Side-chain swaps in a nanobody against MT1294

The target is the uncharacterized HTH-type transcriptional regulator MT1294 from Mycobacterium tuberculosis.

Target sequence: MAGTDWLSARRTELAADRILDAAERLFTQRDPASIGMNEIAKAAGCSRATLYRYFDSREALRTAYVHRETRRLGREIMVKIADVVEPAERLLVSITTTLRMVRDNPALAAWFTTTRPPIGGEMAGRSEVIAALAAAFLNSLGPDDPTTVERRARWVVRMLTSLLMFPGRDEADERAMIAEFVVPIVTPASAAARKAGHPGPE

Starting nanobody, numbered sequentially along the chain: QWQLVESGGGLVQAGGSLRLSCTASGFTFSSYDMGWYRQTAGNEREWVAFIDPDGLTIYADSVKGRFTISRDNAKNTVYLQMNSLKPEDTAVYYCAAQYYFGVWPKHWGQGTPVTVSS

The two are predicted to dock like this:
Amino acid sequence: MAGTDWLSARRTELAADRILDAAERLFTQRDPASIGMNEIAKAAGCSRATLYRYFDSREALRTAYVHRETRRLGREIMVKIADVVEPAERLLVSITTTLRMVRDNPALAAWFTTTRPPIGGEMAGRSEVIAALAAAFLNSLGPDDPTTVERRARWVVRMLTSLLMFPGRDEADERAMIAEFVVPIVTPASAAARKAGHPGPE
Amino acid sequence: QWQLVESGGGLVQAGGSLRLSCTASGFTFSSYDMGWYRQTAGNEREWVAFIDPDGLTIYADSVKGRFTISRDNAKNTVYLQMNSLKPEDTAVYYCAAQYYFGVWPKHWGQGTPVTVSS
Repeated sequence: MAGTDWLSARRTELAADRILDAAERLFTQRDPASIGMNEIAKAAGCSRATLYRYFDSREALRTAYVHRETRRLGREIMVKIADVVEPAERLLVSITTTLRMVRDNPALAAWFTTTRPPIGGEMAGRSEVIAALAAAFLNSLGPDDPTTVERRARWVVRMLTSLLMFPGRDEADERAMIAEFVVPIVTPASAAARKAGHPGPE
Repeated sequence: QWQLVESGGGLVQAGGSLRLSCTASGFTFSSYDMGWYRQTAGNEREWVAFIDPDGLTIYADSVKGRFTISRDNAKNTVYLQMNSLKPEDTAVYYCAAQYYFGVWPKHWGQGTPVTVSS
């Protein structure tokens, strides 16, 4: 929760964070897929050798960037839902807030608005960090089978990336799609029974 | 300055369990992501498990469901509980500190050998 903000602040002082900040500035200016390690080193004010000490490939740098931004996003989500108690509503607000935050950040939005191939969708779908954070969030909503939680996490990530690439007609339409087709499927059975207003099977 | 010291390795029968520990000193342990890696002779080190300061865990596919990484920030220690061990888990296991998942670790322990006999 709020306790993770101080850990993230300490990491912004790391040399790896400074390199990722330079990369992020470039992402706001151009198609992230076209930005190479030489350009990032130049923007970061370091040599190629220094850059490769932290990130041994462009894919490693992208993975670290996804890790950093997904954790920042997760912390902000937890703040926004701090007083939302009901599990299905926590999930709905989290998903809709995630969509808004990504769209409002040019560096993040750029990954989903590029034509072929859509690198943001591939990176999100293949990211072990995003999958782990999604699963941890789903686990926080109530107890459920770990294999089921893992599949639901992957499904939620697919739905998010789809909506980031192909938005609904408006926010109300998107909220309706999420409430109707995503939230009921991924909410734990125990939380669903509480929402229905009577105890689950005895 | 930076020290990572692994312990808990040894010989174990297939199906058995071991718990590895790694104690850190010389840096602010609670600020770093920690990982376990392993290496067989003639091969590159292979990532096994990852844990961040907040307790988020990620596992290599080959160990999911069998291995559990945990950390105790008060003791500057990271653990790897290895259950249902297989002969292919035989390796030297290394503890490492890193900045983010995807960043190659800069600080490594000396390793602890694990042998799983059939």

None of these binders has been made or tested; all structures and binding effects are predictions.

Can Y99R+P105L, in the binder's CDR3, be regarded as beneficial for engaging the target? Yes, it is predicted to help slightly, and this candidate becomes the working design. Y99 only grazes target Y54, whereas R99 forms a salt bridge with target E13. Neither residue at 105 makes a steady contact. The pose also shifts, and neither swap can take the credit alone.

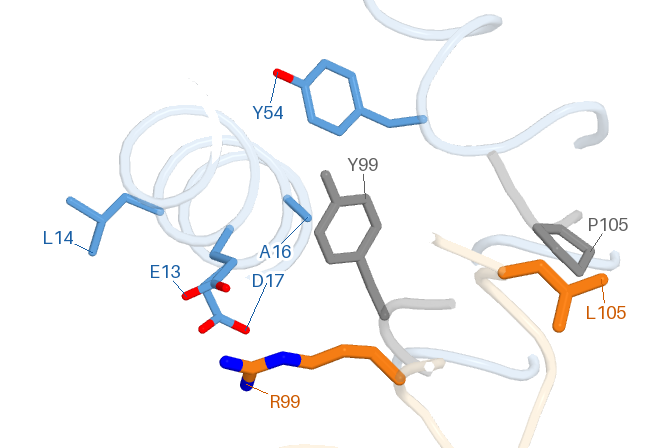
Y99R+P105L near target E13, D17 and Y54, with old side chains gray, new ones orange and target residues blue. The close-ups each come from a single predicted structure, whose polar contacts are dashed; the description keeps to bonds found in a majority of the models.

Does D54Q, in CDR2, cost us anything in binding? No, predicted binding holds, and the working design keeps D54. The aspartate forms salt bridges with target R71 and R75, while neutral glutamine merely brushes R75. Those bridges appear dispensable, though new contacts near the target's N-terminus may compensate.

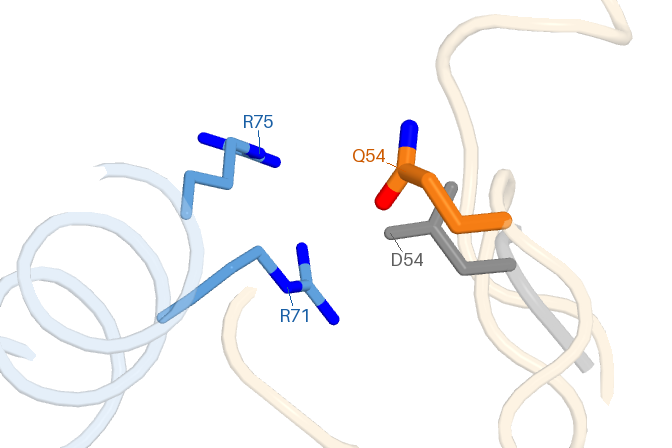
D54Q beside target R71 and R75.

Does F101L, in CDR3, render the binder less effective? Yes, it is predicted to bind less well, so F101 stays. Both side chains lie against target H67, R71 and V129, but the pose shifts and binder I58 loses target V129. A flat ring may fill this site better than branched leucine.

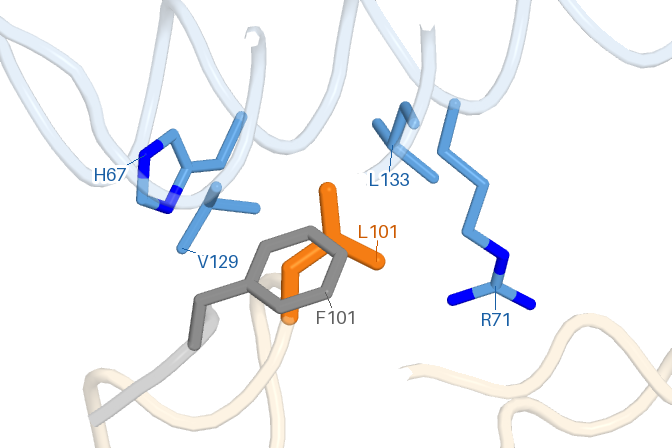
F101L among target H67, R71, V129 and L133.

Does I58R+F101M impair binding? Yes, predicted binding is severely impaired, and the candidate is dropped. In CDR2, I58 rests against target V129 and A132, and F101 also reaches V129. With both swapped, the binder cannot be placed reliably. A charge on this nonpolar patch is a plausible cause, but I58R is not tried alone.

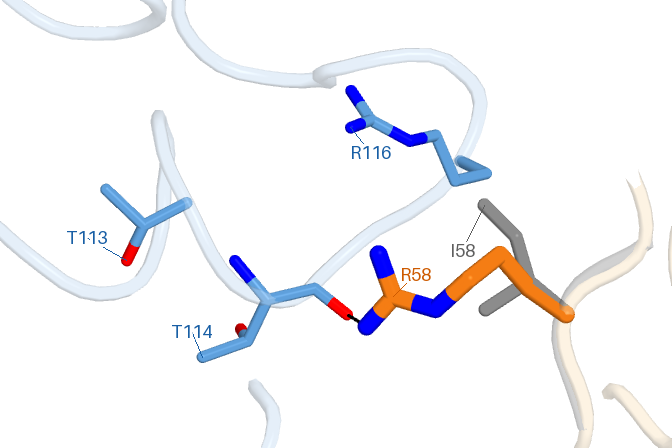
I58R near target T113, T114 and R116, with the old binder laid onto the new pose.

Can W104S, in CDR3, be regarded as beneficial? Yes, predicted binding improves, and S104 joins the working design. Tryptophan spreads over target T12, E13, A16 and Y54. Serine instead meets target F55, and binder L105 gains a backbone-to-backbone hydrogen bond with target Y54. Removing bulk seems to let the two main chains approach.

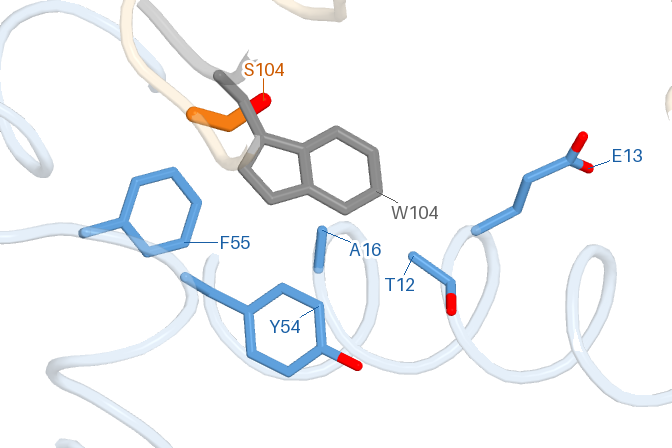
W104S with target T12, E13, A16, Y54 and F55.

Does F101L cost us anything with S104 in place? Yes, predicted binding weakens, and F101 is retained. Leucine keeps the ring's contacts with target H67 and V129 and adds R71, but binder D54 loses R71 and S104 loses target F55. Touching more residues locally need not mean a better overall fit.

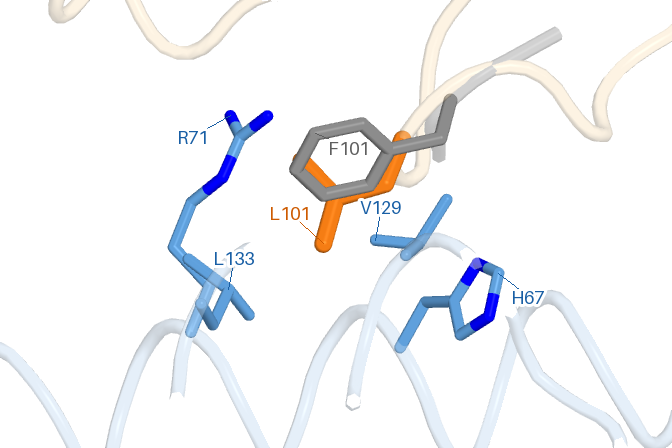
F101L beside target H67, R71, V129 and L133.

Does Y100E, in CDR3, render the binder less effective? Yes, far less effective in the prediction, so Y100 stays. Tyrosine nestles among target A16, L20, F55, A64 and R68 and hydrogen-bonds to D17. With glutamate, no dependable binding position emerges. It probably suffers both from losing the ring and from bringing negative charge toward target D17.

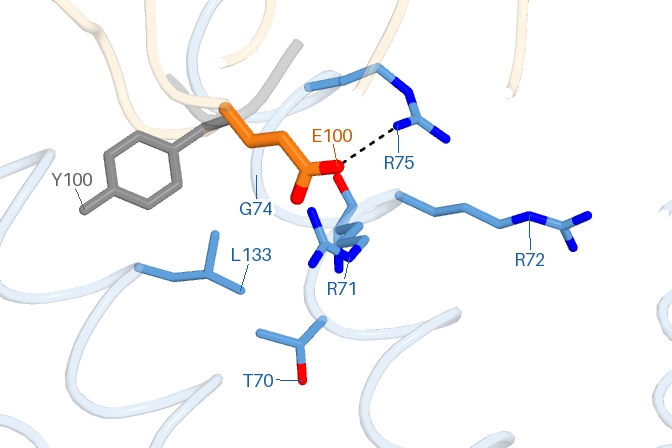
Y100E near target R71, R75 and L133, with the old binder laid onto the new pose.

Does F101M on its own impair binding? Yes, predicted binding is impaired, and the swap is set aside. Methionine touches target H67 and V129, as phenylalanine does, plus R71, while binder S104 loses target F55. Together with the leucine results, this suggests that the ring's shape matters beyond its hydrophobicity.

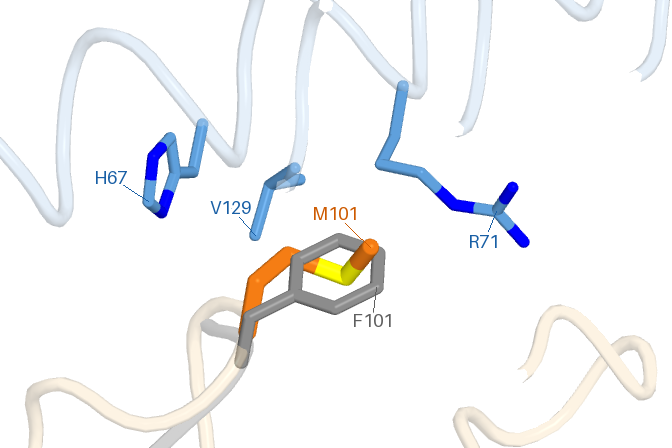
F101M among target H67, R71 and V129.

Can D52E, in CDR2, be regarded as beneficial? No, it is predicted to be inconsequential, and D52 remains. Aspartate pairs with target R71, and the longer glutamate reaches R75 as well. Binder D54 meanwhile loses its own bridge to R75, so the swap seems only to redistribute charge pairs.

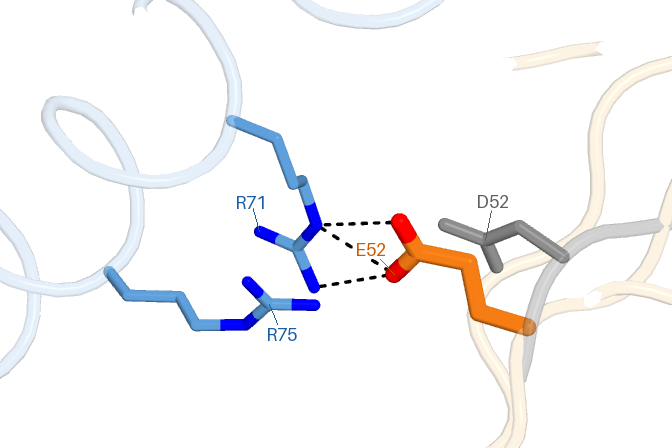
D52E beside target R71 and R75.

Does G102F, in CDR3, cost us anything? Yes, some predicted binding is lost, so glycine stays. G102 has no steady contact, while phenylalanine leans on target T63 and H67. However, the pose moves, and salt bridges from binder D54 to target R71 and from binder R99 to target D17 disappear. The loop may need glycine's smallness or flexibility.

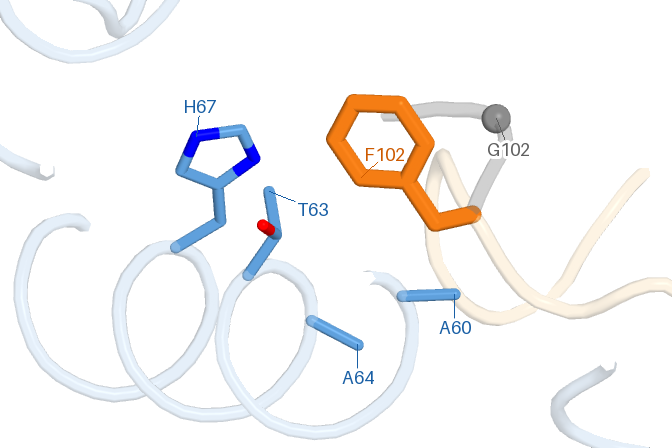
G102F with target A60, T63, A64 and H67.

Does Y100L render the binder less effective? Yes, it is expected to be far less effective, and is not kept. Leucine is nonpolar, but it lacks the ring that lies against target L20 and A64 and the hydroxyl that bonds to D17. No reliable pose results, suggesting that hydrophobicity alone is insufficient here.

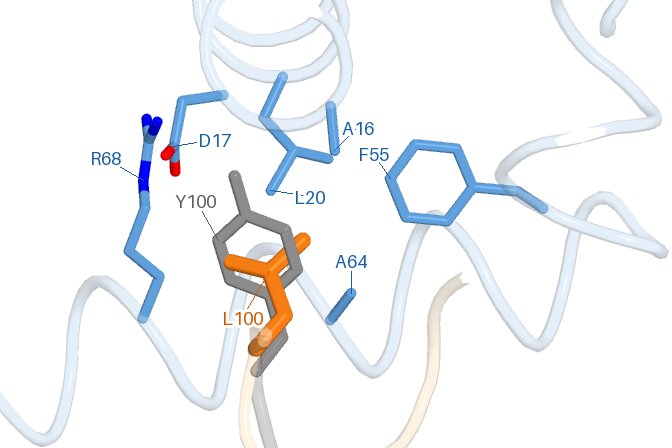
Y100L with target A16, D17, L20, F55, A64 and R68.

Does D54W impair binding? No, predicted binding is left intact, and the working design is unchanged. Tryptophan still lies against target R71 but gives up the salt bridges to R71 and R75. In the shifted pose, binder D33 pairs with R71, which may help explain why position 54 is so tolerant.

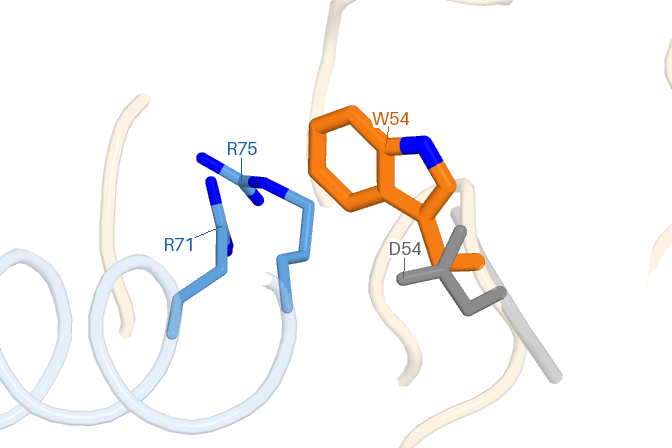
D54W beside target R71 and R75.

Can L56E, in CDR2, be regarded as beneficial? No, it is predicted to be highly detrimental, so L56 stays. Leucine covers target A132 and L133, and with glutamate the binder has no trustworthy placement. This nonpolar helix surface presumably offers nothing to repay stripping water from a carboxylate.

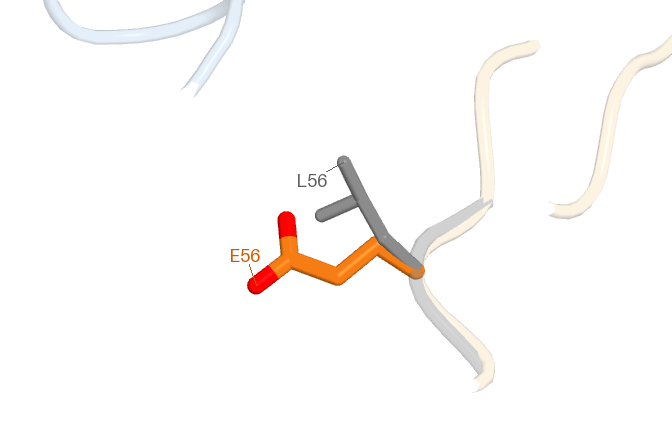
L56E with the old binder laid onto the new pose and no target residue near enough to draw.

Does Y100F+V103S, in CDR3, cost us anything? Probably, as the prediction points to a loss, and the pair is not adopted. F100 keeps much of tyrosine's packing but loses the hydrogen bonds to target D17. V103 sits against target T63 and A64, whereas S103 only skims Y54 and F55. The pose shifts, and either swap could be responsible.

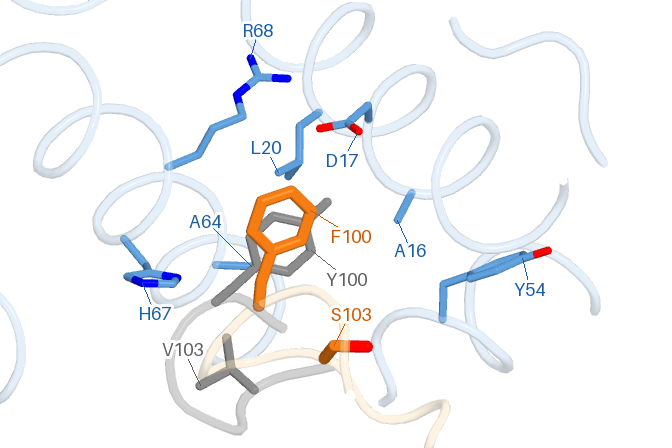
Y100F+V103S with target D17, L20, Y54, A64 and R68.

Does R99Y render the binder less effective? No, it is predicted to be more effective, and tyrosine returns to the working design. Arginine's salt bridge with target D17 gives way to a hydrogen bond to D17 and packing against E13 and D17. As the pose shifts, binder F50 and D52 engage target H67. The earlier Y99R came with P105L and preceded S104, so its slight gain never showed that arginine itself helps.

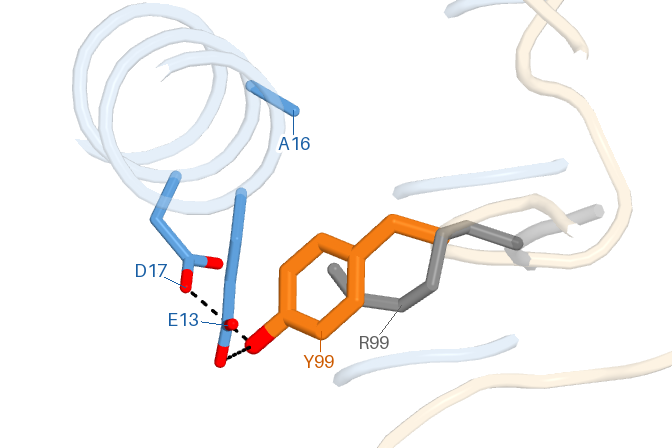
R99Y beside target E13, A16 and D17.

Does P53R, in CDR2, impair binding? No, it improves predicted binding and is carried forward. Proline scarcely reaches target R71, while arginine lies against it despite their like charges. The binder's D33, D52 and D54 may offset the repulsion, though the contacts do not fully explain the gain.

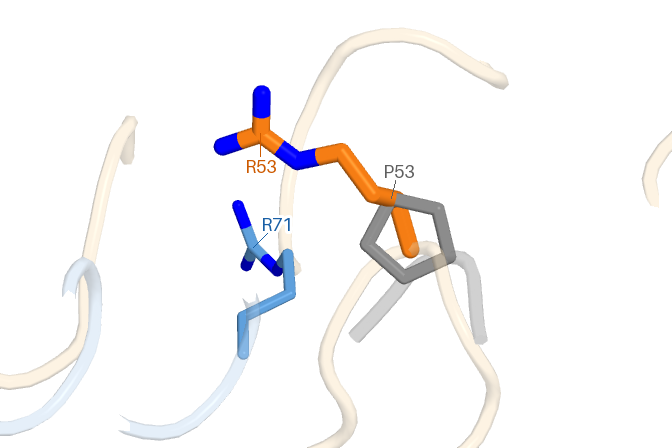
P53R beside target R71.

Can L105Y, in CDR3, be regarded as beneficial? No, the modelled effect is detrimental, and L105 stays. Leucine rests on target Y54 and shares a backbone hydrogen bond with target R53. Tyrosine instead touches target T12 and R53, and binder S104 loses a hydrogen bond to target D56. The larger side chain may disturb this closely paired stretch.

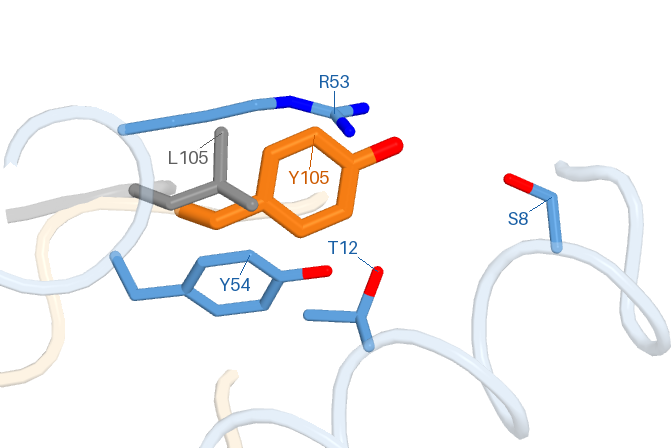
L105Y with target S8, T12, R53 and Y54.

Does S104Y cost us anything in binding? Yes, predicted binding falls, so serine stays. S104 hydrogen-bonds to target D56 and the backbone of Y54 and fits against F55, while tyrosine makes no steady contact. As with tryptophan, a large ring seems to prevent a close approach.

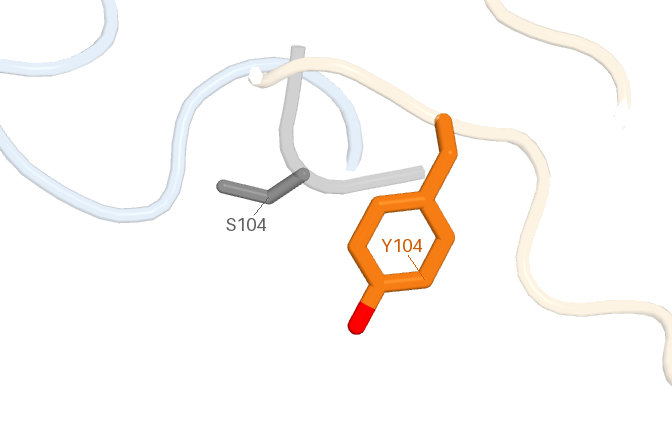
S104Y with the old binder laid onto the new pose and no target residue near enough to draw.

The best design carries P53R+W104S+P105L and is predicted to bind far better than the start, with a confidently modelled interface.

Final sequence: QWQLVESGGGLVQAGGSLRLSCTASGFTFSSYDMGWYRQTAGNEREWVAFIDRDGLTIYADSVKGRFTISRDNAKNTVYLQMNSLKPEDTAVYYCAAQYYFGVSLKHWGQGTPVTVSS

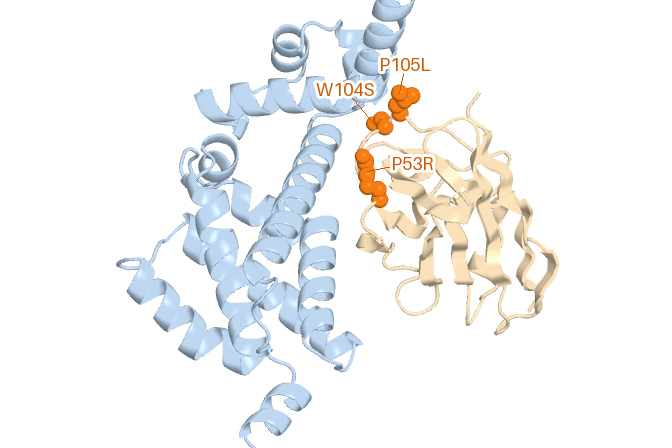
The final complex, with the target pale blue, the binder pale orange and the side chains of P53R+W104S+P105L as orange spheres.

Against this target, the predictions favor an aromatic core in the binder's CDR3. Y99 and Y100 hydrogen-bond to target D17, Y100 also covers L20 and A64, and F101 lies against H67 and V129. Further along the loop, they favor glycine at 102, a small polar serine at 104 and leucine over tyrosine at 105, where the binder's backbone pairs with target R53 and Y54.

In CDR2, they favor nonpolar L56, and probably I58, against the target helix bearing V129, A132 and L133. Acidic binder residues and an arginine at 53 surround target R71, with room for variation at 52 and especially 54. The changes they warn against are charge at 56 or 100, loss of the ring at 100 or 101, and bulky aromatics at 102, 104 or 105.